The target is large ribosomal subunit protein bL27 from unclassified Candidatus Dependentiae, possibly a single domain of it: MATSKSGGSTSNGRDSIGKRLGCKRFDNQFVNCGEILVRQRGTKVNPGNNVKRGKDDTLFAIKPGFVKYYSGFKGRKFVKILEKLEA

The starting antibody Fv, numbered sequentially along each chain: VH: QVQLVQSGAEVRKPGASVTVSCKTSGYISEAVTIVWVRQAPGQGLEWMGVILLQYGSTYFAQKFKGRVTLTRDTSTSTVFMELSSLRSDDTAIYYCARNRDPREDPDTVGTLFFWGQGTLVTVSS VL: DIVMTQSPLSLPVTPGEAASISCRSSQSLLRSDGINKLDWYLQKPGQSPQLLIYLASNRATGVPHRFSGSGSGTEFTLKISRVEAEDVGVYYCMQSIELSTFGQGTKVEIK

Structure prediction before any mutation:
Amino acid sequence: MATSKSGGSTSNGRDSIGKRLGCKRFDNQFVNCGEILVRQRGTKVNPGNNVKRGKDDTLFAIKPGFVKYYSGFKGRKFVKILEKLEA
Amino acid sequence: QVQLVQSGAEVRKPGASVTVSCKTSGYISEAVTIVWVRQAPGQGLEWMGVILLQYGSTYFAQKFKGRVTLTRDTSTSTVFMELSSLRSDDTAIYYCARNRDPREDPDTVGTLFFWGQGTLVTVSS
Amino acid sequence: DIVMTQSPLSLPVTPGEAASISCRSSQSLLRSDGINKLDWYLQKPGQSPQLLIYLASNRATGVPHRFSGSGSGTEFTLKISRVEAEDVGVYYCMQSIELSTFGQGTKVEIK
């Protein structure tokens, strides 16, 4: 499921700086390791399997694979990396 | 300033293995990756694989799976590329390359801003 | 894997001429937030590759303004407005939206 549709809004005056918040990848997209999945302030999306949170709460993949957003404990939003697409 | 310094040229016989090292300087964040690219004589660039320096996870182009191993030593910021079961068509210059600090520009994680000097590996009988 | 196809593969030019190199991908390189994950590299004779243009249109530090990149999705162009002798070498596009792949290269040389 692609939860990124409701990702962070961007300021109209900051289009050029490349530090926009929000989800950077859609559900089921392939990513390489090290790829940024979500830029955020705080943990609006939580790291699942094969995802790590950096110092600025950015979520990045630590393994290559397919992006999967899901709801977990208490309805919290998560993102994980799967090695193979699920049916 | 980020620099990538590779080990020196190697000569090997078919069937052997070779290891090329790549030491990176500069700041190392959680999302620093080292990519290996090779170039056979007179040929184009060929992406081989990537290692996430801090965590050690790896991924390889299908052509190289099973023959390439990437490892790292985080204390020295050095990665090692081992290519096994060498064939004559593995003769090439092997480059390491790296991204820049993702905190400055996270959209460029896969972009190869910094390149090593290259290491010639010659496989001959 | 995403196949990157460059044209032309060989581009002889006269100094002062404009040059244009095309790169086509087998799949869209447009990320969900509107960023094209396409970079251009130059390998001058006897040197390691160097980054020229990243994310389709951004010049890397120190790259002269005569180099510009454009395009989106599956078609991208690198232009050199006035080729200089130092611009000779092989130009490669590379996608990084997935497992990265290079185009075949375009050799630019002075005729």

Every structure and binding outcome here is a computational prediction, and none comes from an assay.

Q: True or false: light S96G weakens binding to the target.

A: False; predicted binding barely shifts, and the starting design stays. In CDR-L3, serine grazes target R25, N32 and E35, while glycine makes a backbone hydrogen bond to N32. The pose moves and light E98 loses its own bond to N32, so gains and losses may cancel.

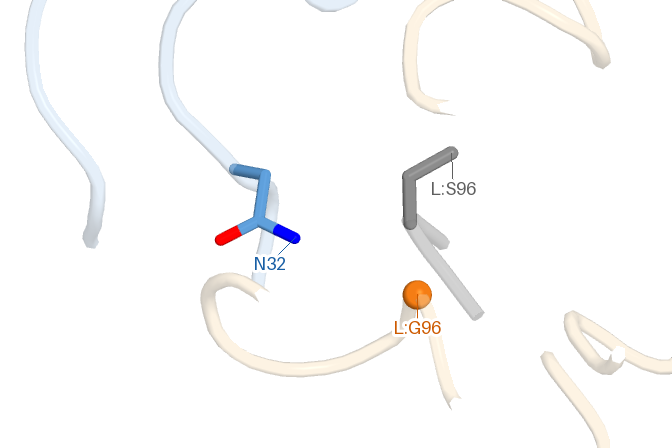
Light S96G beside target N32, with the old side chain gray, the new one orange and target residues blue. In every panel, a dashed line is a polar contact in that particular model; the description keeps to bonds found in a majority of the models.

Q: True or false: light S100D would boost affinity for the target.

A: True, predicted affinity goes up, and the mutation is kept. This CDR-L3 serine only brushes target N32, and aspartate makes no lasting contact. The benefit may be indirect: heavy T33, heavy S57 and light L99 now pack against target C33, I62 and F30, respectively.

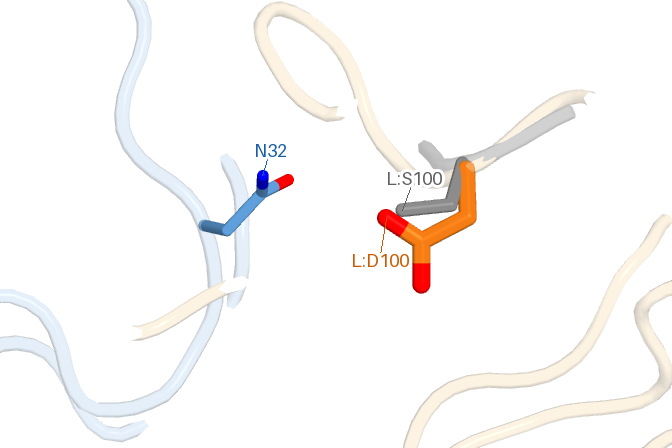
Light S100D near target N32, with the old binder laid onto the new pose.

Q: Is light A60H a favourable change for binding?

A: It is predicted to be neutral, and is not kept. Neither alanine nor histidine at this CDR-L2 position makes steady contact with the target.

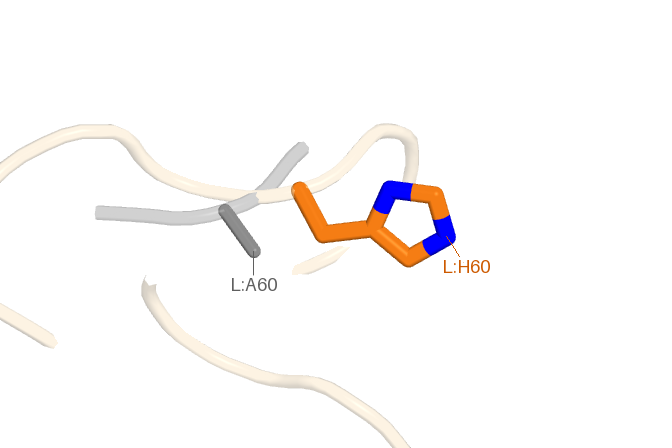
Light A60H, with no target residue close enough to draw.

Q: If we swap in light R31Y, does the binder hold the target any differently?

A: Yes, it is predicted to lose some hold, so arginine stays. In CDR-L1, arginine sits near the like-charged target R25, whereas tyrosine hydrogen-bonds to R25 and packs against it and target E35. Light K37 now pairs with E35 but also approaches R25. These seemingly helpful contacts do not explain the loss.

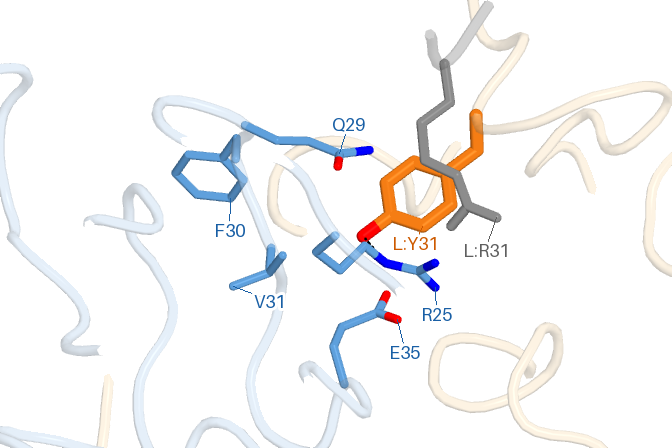
Light R31Y with target R25, Q29, F30, V31 and E35.

Q: Does light S96G weaken binding now that light S100D is present?

A: Yes, predicted binding is weaker, and serine stays. Here its backbone hydrogen-bonds to target N32, while glycine only skims N32 and E35. The pose shifts, and light L99 leaves target P64. Glycine's flexibility may cost more once the loop has this bond to lose.

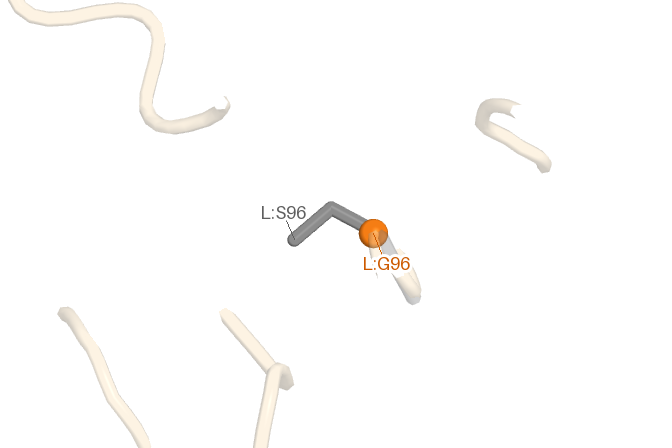
Light S96G, with the old binder laid onto the new pose and no target residue close enough to draw.

Q: Is the heavy L52G variant worse at binding than the best design so far?

A: Yes, it is predicted to be far worse, and is dropped. The CDR-H2 leucine rests against target C33 and I62; with glycine, the complex cannot be placed reliably. Removing the side chain probably empties an important hydrophobic contact.

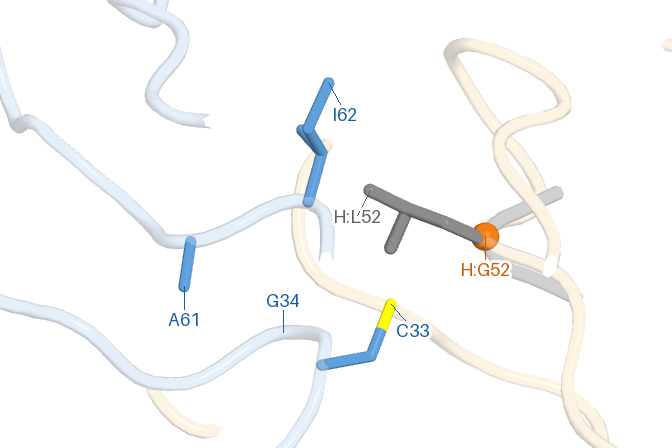
Heavy L52G with target C33, G34, A61 and I62.

Q: True or false: heavy Y59I makes the antibody a weaker binder.

A: True, it becomes much weaker in the prediction, so tyrosine stays. This CDR-H2 residue lies against target P64, and isoleucine yields no dependable pose. Aromatic rings stack well on proline, which a shorter, branched side chain may be unable to match.

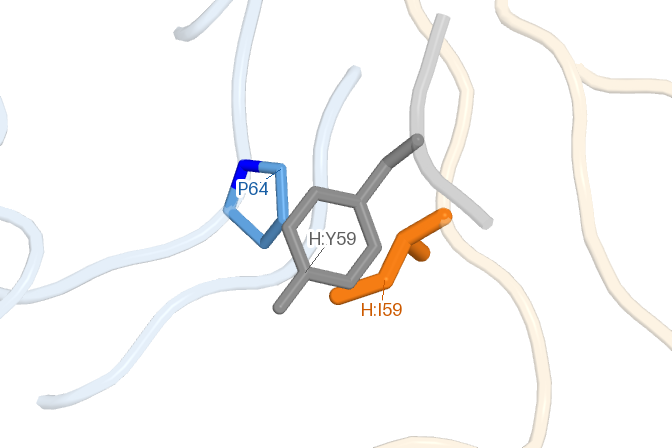
Heavy Y59I beside target P64.

Q: True or false: heavy A31L + heavy P106D would raise affinity.

A: True, computed affinity rises, and both are kept. In CDR-H1, alanine hardly reaches target G34, while leucine packs against target I36 and F60. In CDR-H3, proline rests on I36, while aspartate forms salt bridges with target K24 and R39 and a backbone hydrogen bond to R25. Both suit their surroundings, so neither can take sole credit.

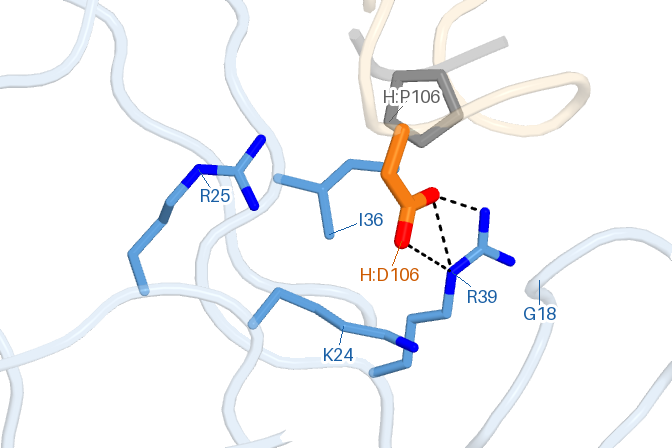
Heavy P106D with target G18, K24, R25, I36 and R39.

Q: Could you say whether heavy L31D + light D33H favours binding?

A: The prediction is unfavourable, and both are discarded. Heavy D31 retains leucine's contact with target F60 but loses I36. In CDR-L1, light D33 has no stable contact, and histidine just grazes target R25. Placing a charge on a hydrophobic patch may hurt, though the two effects are not separated.

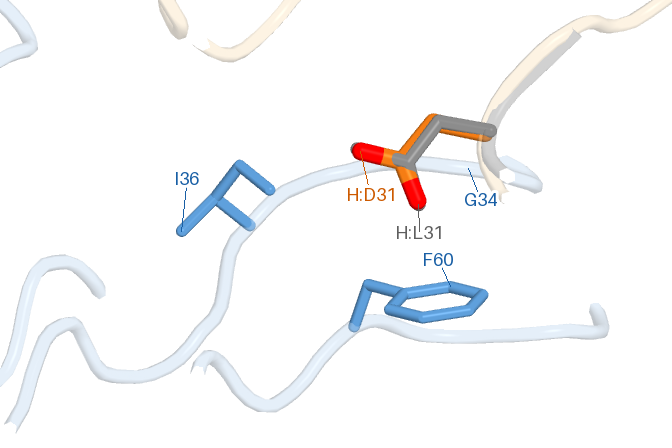
Heavy L31D with target G34, I36 and F60.

Q: With heavy T58Y swapped in, does the hold on the target change?

A: Not really; the modelled hold is about the same, and threonine stays. Both residues hydrogen-bond to target K63 through the CDR-H2 backbone, which probably explains why the side chain matters little.

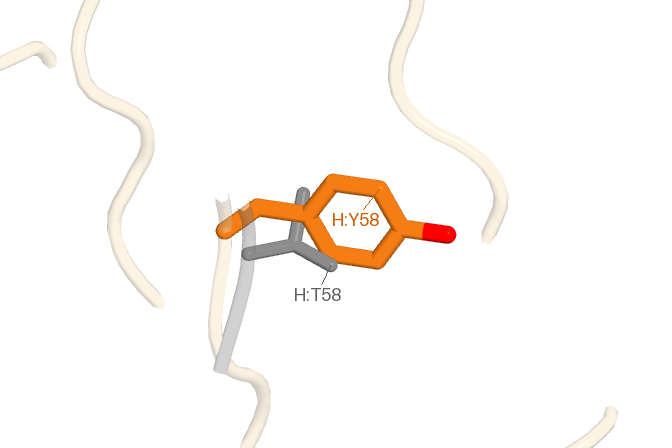
Heavy T58Y, with no target residue close enough to draw.

Q: Does heavy R103D + light I97W make this a weaker binder?

A: Yes, far weaker by prediction, and neither is kept. In CDR-H3, arginine has a salt bridge with target D56 and a backbone hydrogen bond to R39; aspartate instead pairs with target K55. In CDR-L3, isoleucine brushes target F30 and N32, while tryptophan packs and backbone-bonds with R25. The pose shifts, breaking the bond from heavy E30 to K55 and the packing of heavy L31 on target I36. Either mutation could be responsible.

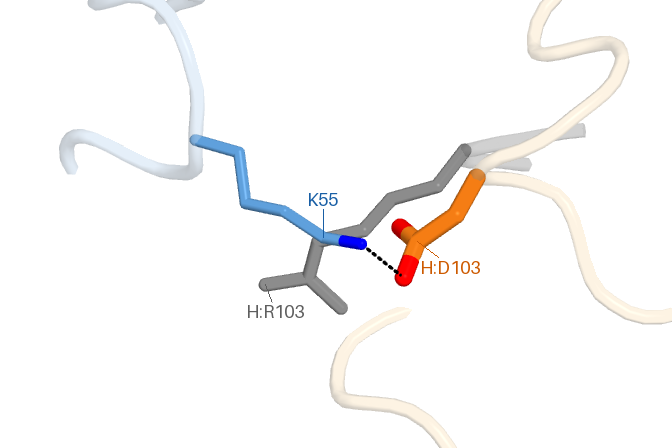
Heavy R103D beside target K55, with the old binder laid onto the new pose.

Q: Is the heavy R103Y variant worse at binding than the best design so far?

A: No, it is predicted to be better, and is carried forward. Tyrosine gives up arginine's salt bridge with target D56 but keeps the backbone bond to R39. It also hydrogen-bonds to the backbone of target K55 and packs against target K55 and T58. A neutral ring with a polar tip seems to suit this mixture of charges.

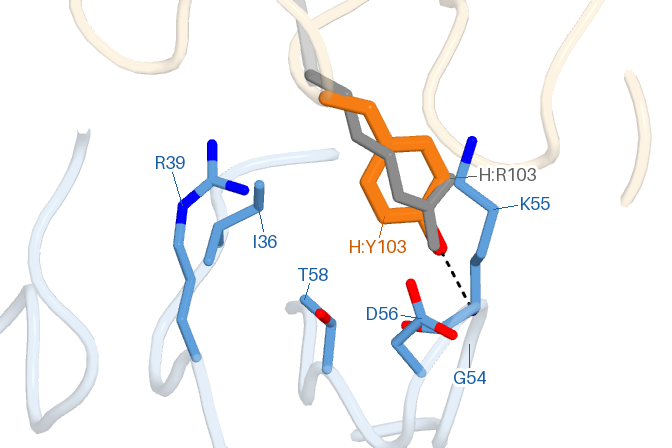
Heavy R103Y with target I36, R39, G54, K55, D56 and T58.

Q: True or false: light L99A weakens binding.

A: True, computed binding is weaker, so leucine stays. Alanine preserves the CDR-L3 backbone bond to target N32 but loses leucine's packing on target F30 and P64. It is probably too small to cover that nonpolar surface.

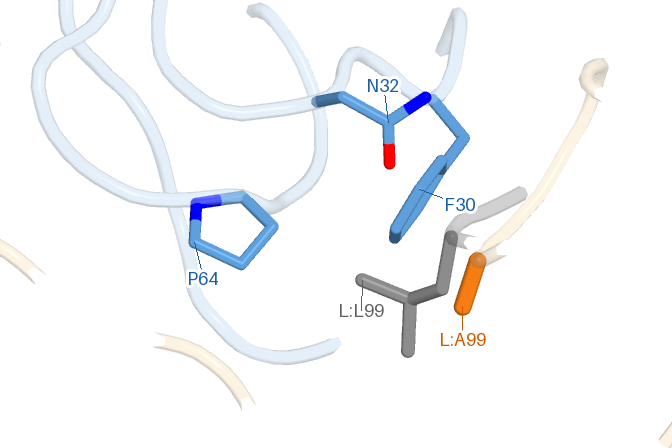
Light L99A with target F30, N32 and P64.

Q: True or false: heavy E30F would improve affinity.

A: False; predicted affinity goes down, and glutamate stays. In CDR-H1, glutamate packs on target F60 and hydrogen-bonds to the K55 backbone. Phenylalanine touches target F60 and G54 but cannot make that bond. Heavy Y103 also leaves target K55 and T58 for D56, which may add to the cost.

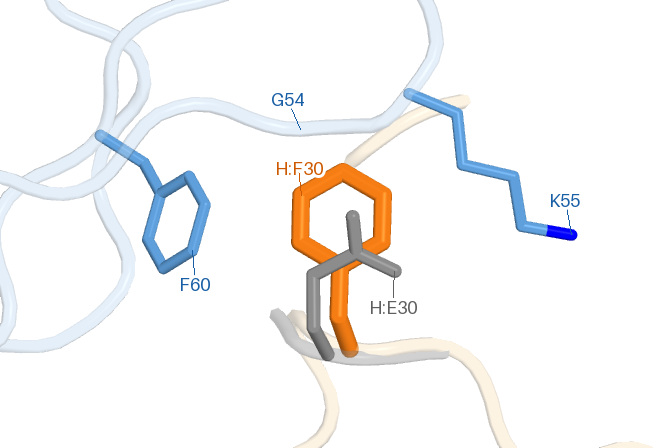
Heavy E30F with target G54, K55 and F60.

Q: Would heavy D106E be a favourable change?

A: It is neither helpful nor harmful in the prediction, and is not adopted. Glutamate keeps aspartate's packing on target I36 and salt bridge with R39, but loses the bridge to K24. That pairing with K24 therefore looks dispensable.

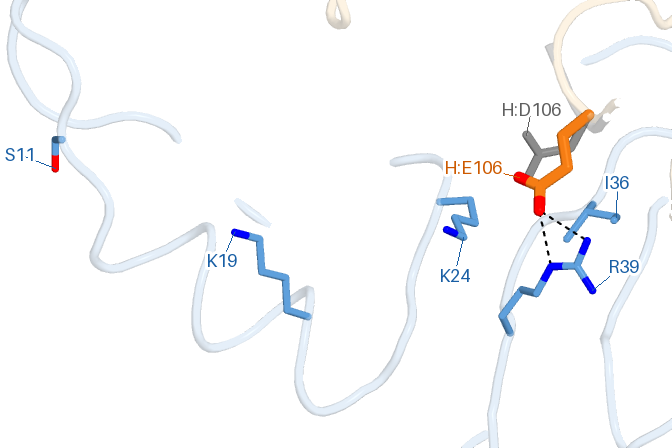
Heavy D106E with target S11, K19, K24, I36 and R39.

Q: If we swap in light L99V, does the binder hold on any differently?

A: Not really; the expected hold is much as before, and leucine stays. Valine still covers target F30 and P64, and light E98 takes over the backbone bond to target N32. Unlike alanine, valine appears large enough.

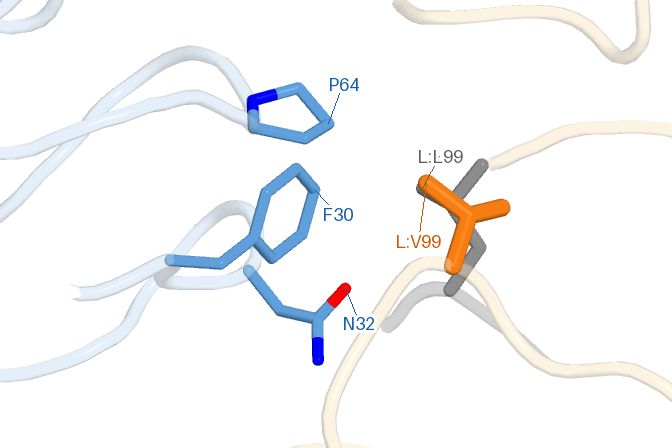
Light L99V with target F30, N32 and P64.

Q: Does heavy L31V weaken binding?

A: No, predicted binding is essentially unchanged, and leucine stays. Valine keeps target F60 but no longer reaches I36. Heavy P102 and Y103 now pack on I36, perhaps making up the difference.

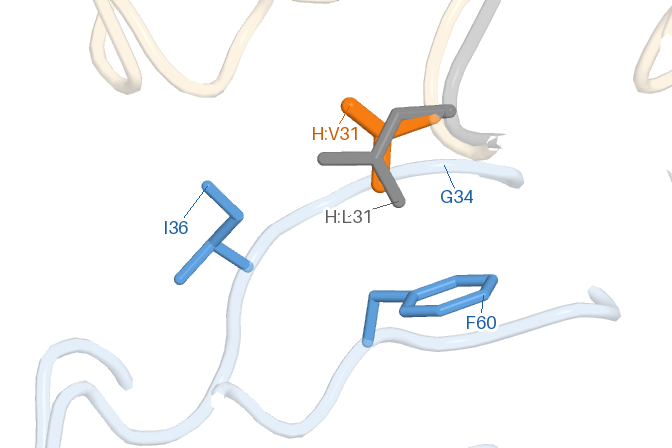
Heavy L31V with target G34, I36 and F60.

The best design overall carries heavy A31L + P106D + R103Y and light S100D. It is predicted to bind far better than the start, with a confidently modelled interface: VH: QVQLVQSGAEVRKPGASVTVSCKTSGYISELVTIVWVRQAPGQGLEWMGVILLQYGSTYFAQKFKGRVTLTRDTSTSTVFMELSSLRSDDTAIYYCARNRDPYEDDDTVGTLFFWGQGTLVTVSS VL: DIVMTQSPLSLPVTPGEAASISCRSSQSLLRSDGINKLDWYLQKPGQSPQLLIYLASNRATGVPHRFSGSGSGTEFTLKISRVEAEDVGVYYCMQSIELDTFGQGTKVEIK

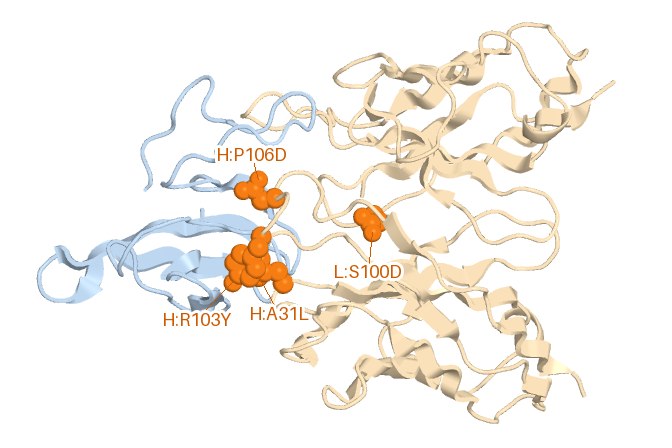
The whole final complex, with the target pale blue, the binder pale orange and side chains that differ from the start as orange spheres.

The predictions favour nonpolar packing bordered by polar contacts. Heavy L52 against target C33 and I62 and heavy Y59 against target P64 look especially important. Leucine or valine serves at heavy 31, facing target F60, and at light 99, facing target F30 and P64. Around target K55, the models prefer glutamate at heavy 30 and tyrosine at heavy 103, both bonding to its backbone. Either acidic residue at heavy 106 pairs with target R39. Aspartate at light 100 seems to help indirectly, while light 60 and heavy 58 tolerate the replacements tried.

The predictions argue against glycine at heavy 52, isoleucine at heavy 59, phenylalanine at heavy 30, alanine at light 99, tyrosine at light 31, and glycine at light 96 once light D100 is present. Heavy L31D + light D33H and heavy R103D + light I97W are disfavoured as pairs, with their individual effects unknown.